Substitutions in a nanobody designed against a Haematobacter biotin carboxyl carrier protein

The target was the biotin carboxyl carrier protein subunit of acetyl-CoA carboxylase from Haematobacter, possibly a single domain of it.

Target sequence: MIEPAQIRELARFAAARQVTQLEISMGEESVILRLPARRPTAEPPVTPATSAPVVVKSPAFGRFQNTHAGDRVMEGAILGHVRLDTLLVPVRAPLAGCVADLPKDGAIIGFGDVVTTIQPEATC

The binder was a nanobody (VHH) of 118 residues, numbered sequentially along its chain rather than by an antibody scheme.

Starting sequence: QVQLVESGGGLVQAGGSLRLSCVVSGSVPHVLYTGWYRQAPGKQRELVAAILSSGRTDYVDSVKGRFTISKDNAKKTVYLQMNSLKPEDTADYFCNLVYYSPGLIKVWGQGTQVTVSS

A model of the two together, with the target as the first chain:
């Protein structure tokens, strides 16, 4: 009834849509797929074919913790965190490049506010 | 459908006071926070004050002690009391609401102009 290949395809389908639990029933058989939650991502990756600066937006409300040194980043690098109480939400670079000025430590940042821009590596 | 309408802007002399109002209409199930932003000509929009659903408030340093954010849940209204106004406070002021429905949704008002003359 439920084949292992079908289970794998459904798991891939559910993971692509960020589903963390899927139950499938066929007659008296049922299968529960538990998938790891995908981490929240900042902006989607931008292909290096563009030379325009990429805007990095805050994933949360809080105070910015500026922990980044230097003016260059690799894709996925942590630029800092947005802190609310004990919760820290990382702000990640969506691509490699040169990072513009970051907010100073302790700056108040709203959800979706511009944190910085990144000039793609090809043009910096 | 959530809508925000700001009012209370105007022309005021330095040292004066204004009170901005943001009326929230529509069904808003899980508000996380309401904020006031401002944008001066040629500048980026900046968060000035926020009030969380818990009632906790926070402010940008340049307005601490002069501005107070508050809310009246019965009137569905968020206020920004602005005292000791300076010419540097001249900007369009925008109300912003962030709520959960699934995922975070951010809503903006149309803005109200504040002009502080010296």
């Amino acid at each position: 009834m439920i084949e292992p290949a079908q289970i794998r395809e459904l798991a891939r389908f559910a993971a692509a849509r960020q589903v963390t639990q899927l139950e499938i029933s066929m007659g008296e058989e049922s299968v529960i797929l538990r998938l790891p939650a995908r981490r929240p991502t900042a902006e989607p990756p931008v292909t290096p074919a563009t030379s325009a600066p990429v805007v990095v937006k805050s994933p949360a409300f809080g105070r910015f913790q500026n922990t980044h040194a230097g003016d260059r980043v690799m894709e996925g690098a942590i630029l800092g965190h947005v802190r609310l109480d004990t919760l820290l939400v990382p702000v990640r670079a969506p691509l490699a490049g040169c990072v513009a000025d970051l907010p100073k430590d302790g700056a108040i940042i709203g959800f979706g506010d511009v944190v910085t821009t990144i000039q793609p590596e090809a043009t910096c | 459908q959530v809508q925000l309408v700001e009012s209370g802007g105007g022309l005021v002399q330095a040292g004066g006071s204004l009170r901005l109002s943001c009326v929230v209409s529509g069904s808003v199930p899980h508000v996380l926070y309401t904020g006031w932003y401002r944008q001066a000509p040629g500048k980026q929009r900046e968060l000035v004050a926020a009030i969380l659903s818990s009632g906790r408030t926070d402010y940008v340093d340049s307005v601490k002690g002069r501005f107070t954010i508050s809310k009246d849940n019965a009137k569905k209204t968020v206020y920004l009391q602005m005292n000791s106004l300076k010419p540097e406070d001249t900007a369009d002021y925008f109300c912003n609401l962030v709520y959960y429905s699934p995922g975070l949704i951010k809503v903006w008002g149309q803005g109200t102009q504040v002009t502080v003359s010296s």

The site on the target comprised the strand residues R63, L84, I108 and I109 and the loop residues P59, F61, D85 and G110 to D113. In the starting model, the binder's Y33, L47, A50 and L52 surrounded target F61, while its L104 and K106 lay against target F111. Binder R56 and D58 formed salt bridges with target D85 and R63, respectively, and binder Y37 hydrogen-bonded to target D113. Every structure here, and every gain, loss or lack of change, was estimated by computation rather than measured. Each trial was built on and compared with the working design, the best sequence up to that point.

1. Y33D in CDR1, together with Y59H in CDR2, was predicted to be harmless, leaving the design about level. Y33 had packed against target F61 and hydrogen-bonded to the backbone of target F111, whereas aspartate only grazed F61. H59 kept the hydrogen bond to target R63, which came from the binder's backbone. The contacts did not explain why losing the tyrosine cost so little, and the starting sequence remained the working design.

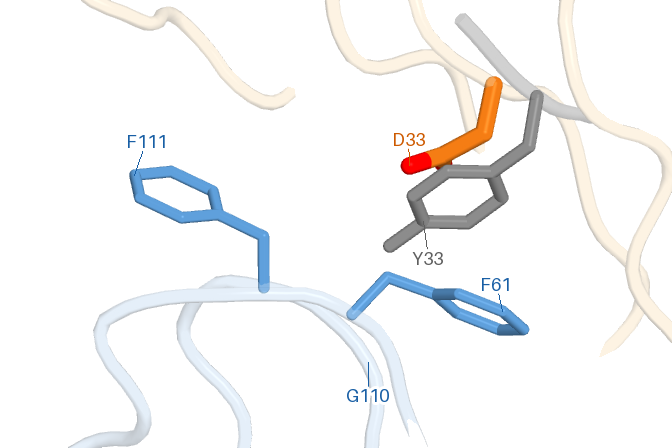
Y33D beside target F61, G110 and F111, with the old side chain in gray, the new one in orange and target residues in blue. Here and below, any dashes link polar atoms that lie close in one sampled model; the text goes by what most predictions agree on, which may be fewer bonds.

2. The CDR2 substitution L52S was computed to be highly unfavorable. Leucine had rested against both F61 and L84 of the target, and with serine no reliable binding arrangement was found. A small polar side chain probably could not cover this hydrophobic pair.

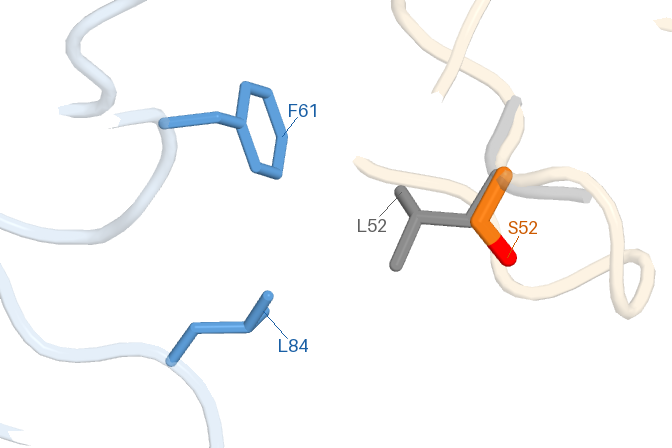
L52S near target F61 and L84, with the variant superimposed on the earlier design's pose.

3. With K106R in CDR3, the nanobody was expected to be a stronger binder. Lysine had packed against target F111 and hydrogen-bonded to its backbone. Arginine kept those interactions, extended both kinds to target G112 and added a salt bridge with target D113. Its broad guanidinium group, rich in hydrogen-bond donors, seemed well suited to a loop offering backbone carbonyls beside an acid. This variant became the working design.

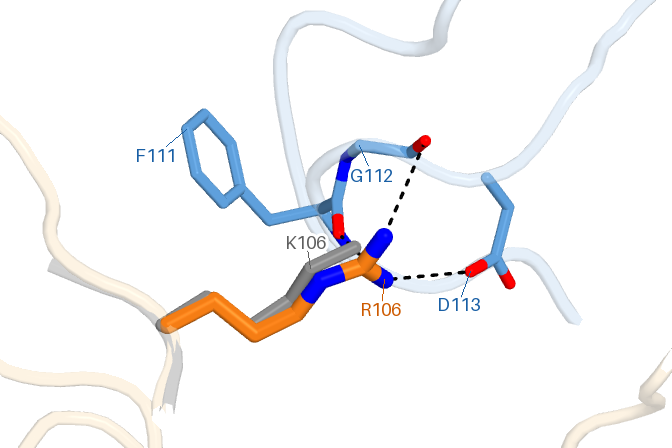
K106R alongside target F111, G112 and D113.

4. The combination of Y33F and Y59R underperformed in silico. F33 packed against target F61, G110 and F111 but, lacking a hydroxyl, made no hydrogen bond to the F111 backbone. R59 retained the backbone bond to target R63. Elsewhere, binder D61 gained a salt bridge with that arginine, and binder R106 stopped packing on F111. Either the missing hydroxyl or a new positive charge near R63 could have contributed.

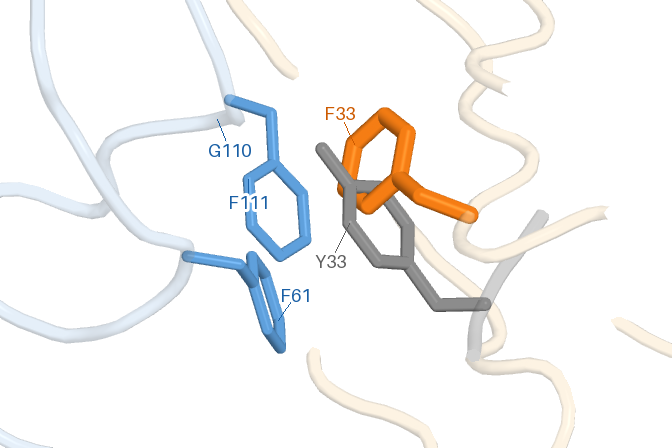
Y33F with target F61, G110 and F111.

5. D58G, in CDR2, was predicted to be very harmful. The aspartate had formed a salt bridge with target R63 and packed against target I108, and the glycine variant could not be placed on the target with confidence. Removing the side chain presumably sacrificed both interactions and may also have loosened the binder's backbone.

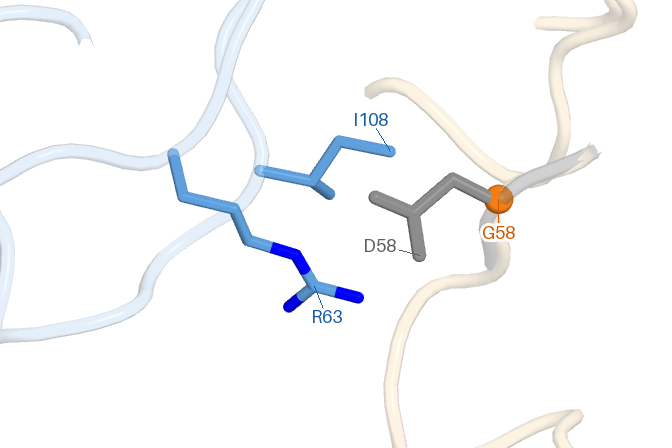
D58G near target R63 and I108, with the variant overlaid on the earlier design's pose.

6. R106Y was expected to give a much weaker binder. Tyrosine still packed against target F111 but lost arginine's hydrogen bonds to the loop backbone and its salt bridge with target D113. The nanobody shifted: its Y37 left D113 for target G110 and F111, and its Y33 lost the bond to the F111 backbone. Aromatic packing apparently could not replace the polar interactions at this position.

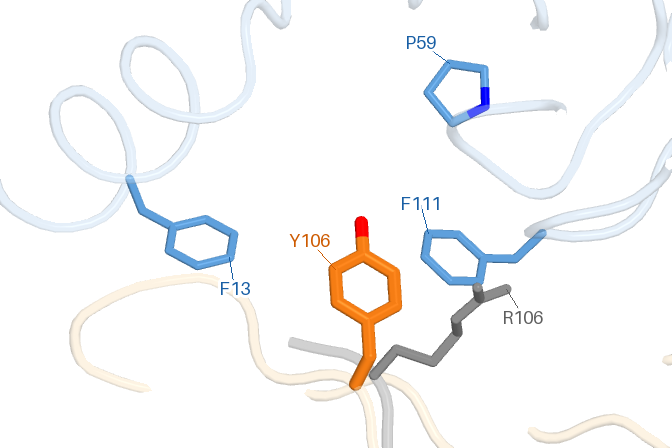
R106Y with target F13, P59 and F111, the old binder superimposed on the new pose.

7. Introducing L104D and R106E into CDR3 was computed to be strongly unfavorable. No dependable model of the complex emerged. Binder L104 had provided hydrophobic contact with target F111, and R106 had complemented target D113. Carboxylates would plausibly suit neither the aromatic ring nor the neighboring acid, although their separate effects were not resolved.

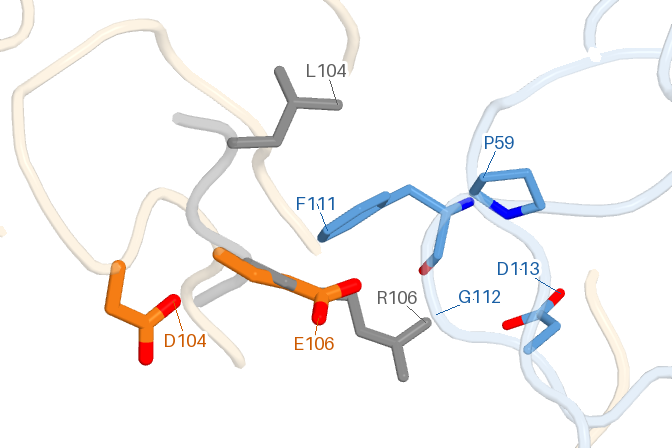
L104D and R106E near target P59, F111, G112 and D113, with the variant placed on the earlier design's pose.

8. Y33V underperformed in silico by a wide margin. Valine touched target F111 but lost tyrosine's packing on target F61 and its hydrogen bond to the F111 backbone. New contacts from binder D61 to target R63 and from binder L104 to target F13 did not compensate. Shorter reach may have mattered, but it could not be the whole explanation, since the similarly short aspartate had been tolerated alongside Y59H.

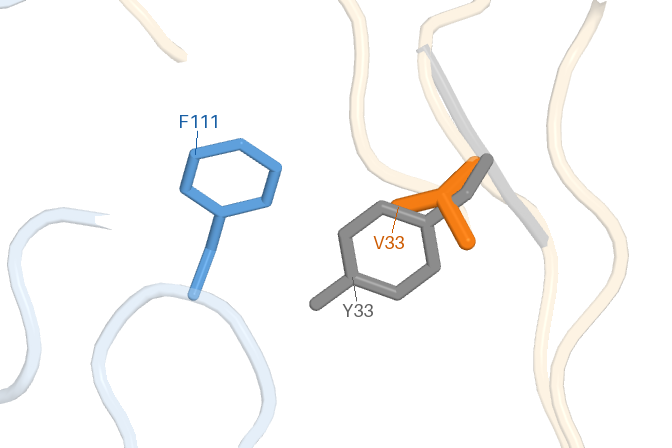
Y33V beside target F111, with the old binder overlaid on the new pose.

9. The L52R variant was expected to be a weaker binder. Arginine kept contact with target L84 and formed a salt bridge with target D85, but it gave up target F61 and brought positive charge close to target R63. As the nanobody moved, its Y37 left target D113 and took over from Y33 the hydrogen bond to the target F111 backbone. The new salt bridge seemed a poor exchange for leucine's hydrophobic fit.

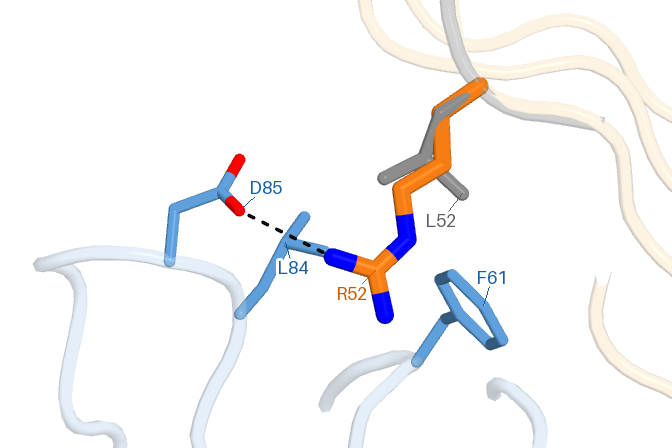
L52R among target F61, L84 and D85, with the old binder aligned to the new pose.

10. For Y33W, the predicted effect was severely harmful. Tryptophan packed against target G110 and F111, without tyrosine's contact with target F61 or its hydrogen bond to the loop. The binder settled differently, and its D61 paired with target R63. The larger ring system may have fitted poorly where tyrosine had lain, so aromatic character alone was not enough.

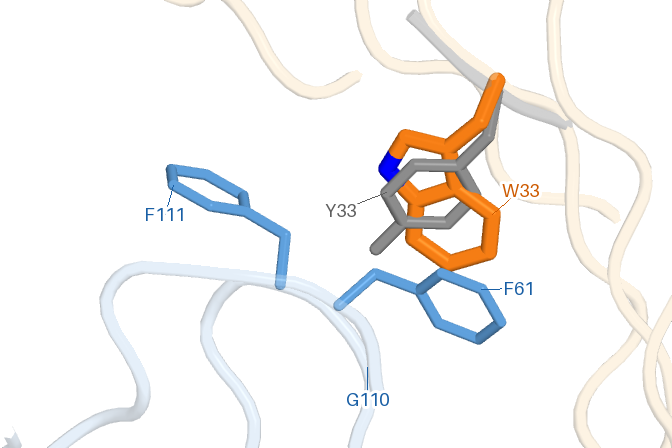
Y33W with target F61, G110 and F111, the old binder superimposed on the new pose.

11. Together, D58Y and L104G were computed to be unfavorable. Y58 packed against target F61, L84 and I108 but could not form the salt bridge with target R63, while G104 only brushed target R17 and F111. In the altered pose, binder L47 lost F61 and binder Y59 lost its backbone bond to R63. The added packing apparently did not offset these losses, which could not be assigned to either substitution alone.

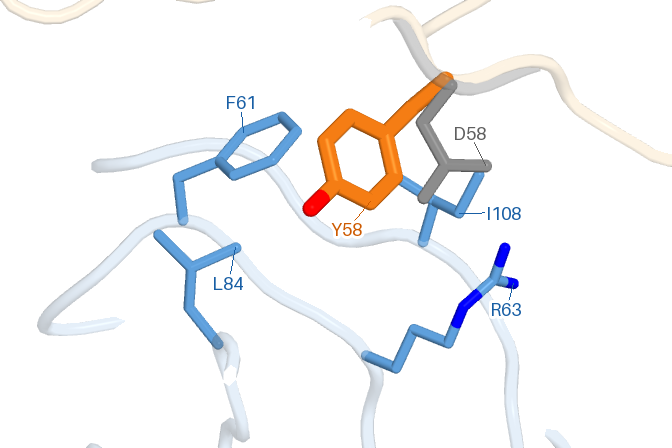
D58Y among target F61, R63, L84 and I108, with the old binder overlaid on the new pose.

12. L52V combined with L104V was expected to make a far weaker binder. V52 still met target F61 but no longer reached target L84, and V104 kept the contact with target F111. The loss at L84 was consistent with a need for leucine's length at position 52, though a poorer fit at 104 could also have contributed.

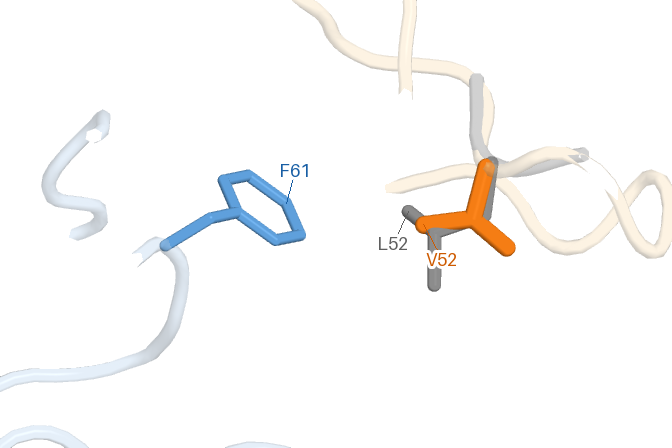
L52V beside target F61, with the old binder aligned to the new pose.

13. The CDR2 pair A50F and R56L greatly underperformed in silico. Alanine had touched only F61 of the target, whereas phenylalanine also reached G62, L84 and I108. L56 lost arginine's salt bridge with target D85 and found no stable partner. The nanobody was repositioned, bringing its L47 to target I109 and its D61 to target R63. Crowding at position 50, the lost charge pair, or both might have been responsible.

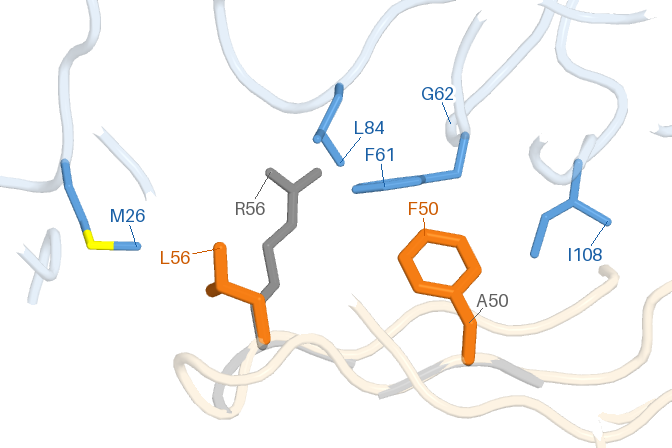
A50F and R56L with target M26, F61, G62, L84 and I108, the old binder superimposed on the new pose.

14. Y33N with D58E was predicted to be markedly harmful. N33 made only glancing contact with target F61 and F111 and lacked tyrosine's hydrogen bond. E58 preserved the salt bridge with target R63 and the packing on target I108, and also touched F61. Binder R56 additionally met target L84, and binder D61 paired with R63. Position 33 lost more contact, but the longer acid could not be cleared of a role.

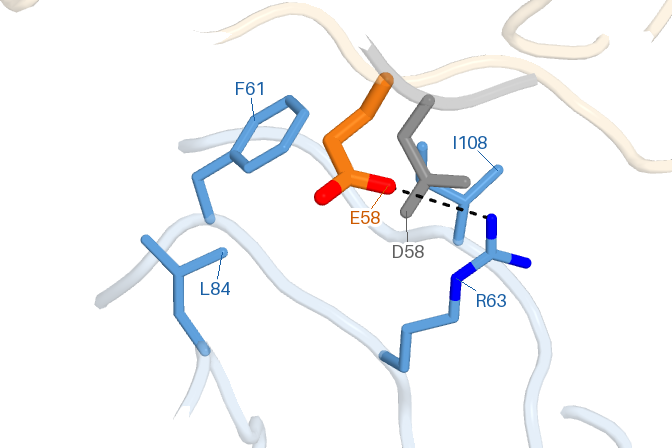
D58E among target F61, R63, L84 and I108.

15. Pairing Y33F with L104Y was computed to be unfavorable. F33 again packed against target F61, G110 and F111 without the hydrogen bond, while Y104 lost leucine's hold on F111 and made no lasting target contact. The pose changed, and binder D61 once more bridged to target R63. Both F33 variants had fallen behind, suggesting a role for the hydroxyl, although each carried a second substitution.

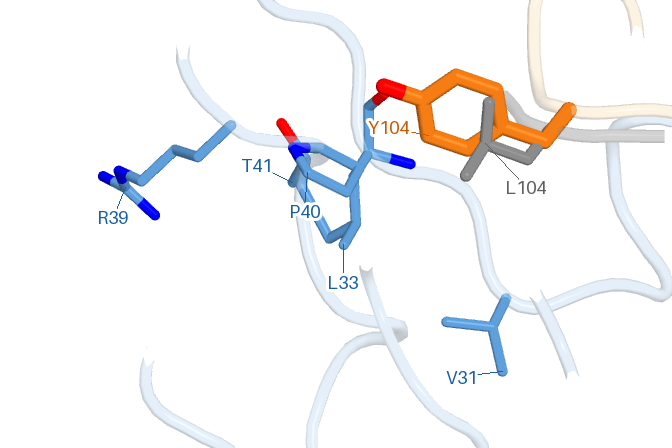
L104Y with target V31, L33, R39, P40 and T41, the old binder overlaid on the new pose.

16. A variant carrying S54Y in CDR2 and Y100R in CDR3 outperformed the working design in silico. S54 had made no persistent contact with the target, whereas the longer tyrosine hydrogen-bonded to target D85, already the partner of binder R56. Position 100 made no stable target contact before or after. The new hydrogen bond offered a plausible explanation, but an indirect effect of R100 remained possible. Both substitutions were carried into the working design.

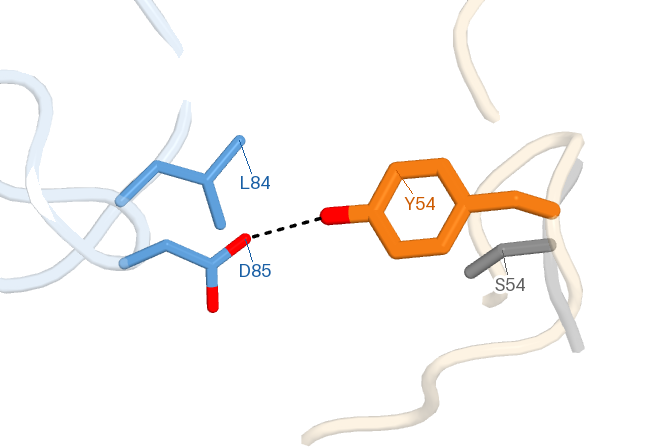
S54Y beside target L84 and D85.

17. Y33R was expected to yield a much weaker binder. Tyrosine had linked target F61 to the backbone of target F111, and with arginine no trustworthy pose was obtained. A long, flexible cation was probably ill suited to the space between these aromatic residues.

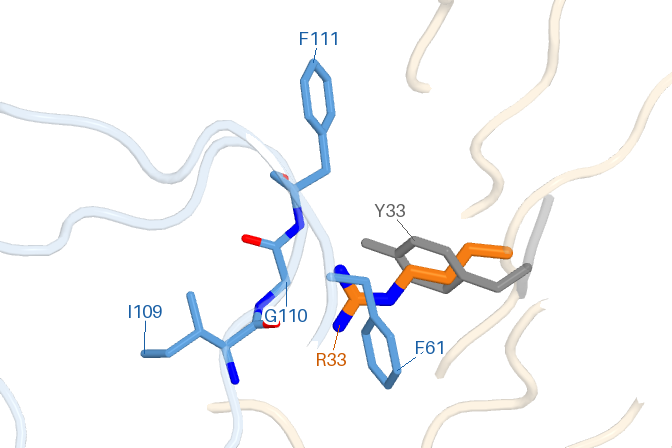
Y33R near target F61, I109, G110 and F111, with the variant placed on the earlier design's pose.

The best design overall came from trial 16 and carried S54Y, Y100R and K106R. It was expected to be a far stronger binder than the starting nanobody, and its interface was modelled with confidence. In that model, binder L47 also packed against target I109, and binder V98 against target F111.

Final sequence: QVQLVESGGGLVQAGGSLRLSCVVSGSVPHVLYTGWYRQAPGKQRELVAAILSYGRTDYVDSVKGRFTISKDNAKKTVYLQMNSLKPEDTADYFCNLVYRSPGLIRVWGQGTQVTVSS

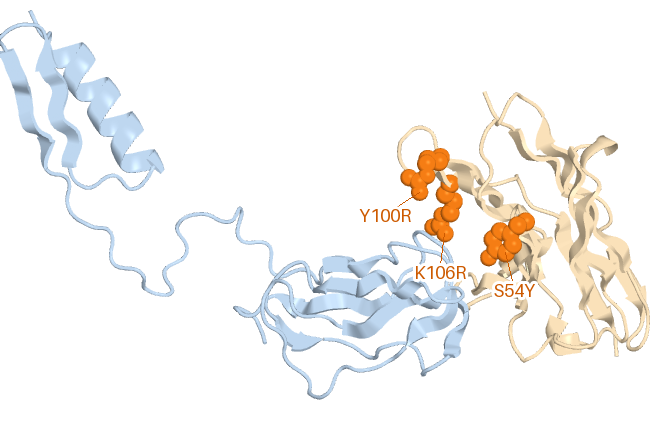
The whole final complex, with the target in pale blue, the binder in pale orange and the side chains that differ from the start as orange spheres.

The predictions favored a binder that covered the target's hydrophobic residues while pairing the charges around them. Over target F61, they preferred leucine at binder position 52, which also reached target L84, and tyrosine at 33, which also bonded to the target F111 backbone. Every lone substitution at these positions was unfavorable, although the tolerance of Y33D with Y59H remained unexplained. The clearest single gain was arginine at 106, which engaged the target loop from F111 to D113. Aspartate at 58 suited target R63, and arginine at 56 with tyrosine at 54 suited target D85. The support for those last two residues, for a small side chain at 50 and for leucine at 104 came only from paired substitutions.

The models argued against shortening or charging position 52, removing the acid at 58, and placing tyrosine or an acid at 106, the latter tested only with L104D. Extra contacts were no guarantee of improvement: bulky aromatics at 50 and 58 touched more of the target, yet both appeared in variants that shifted the pose, lost an existing salt bridge and were predicted to bind more weakly.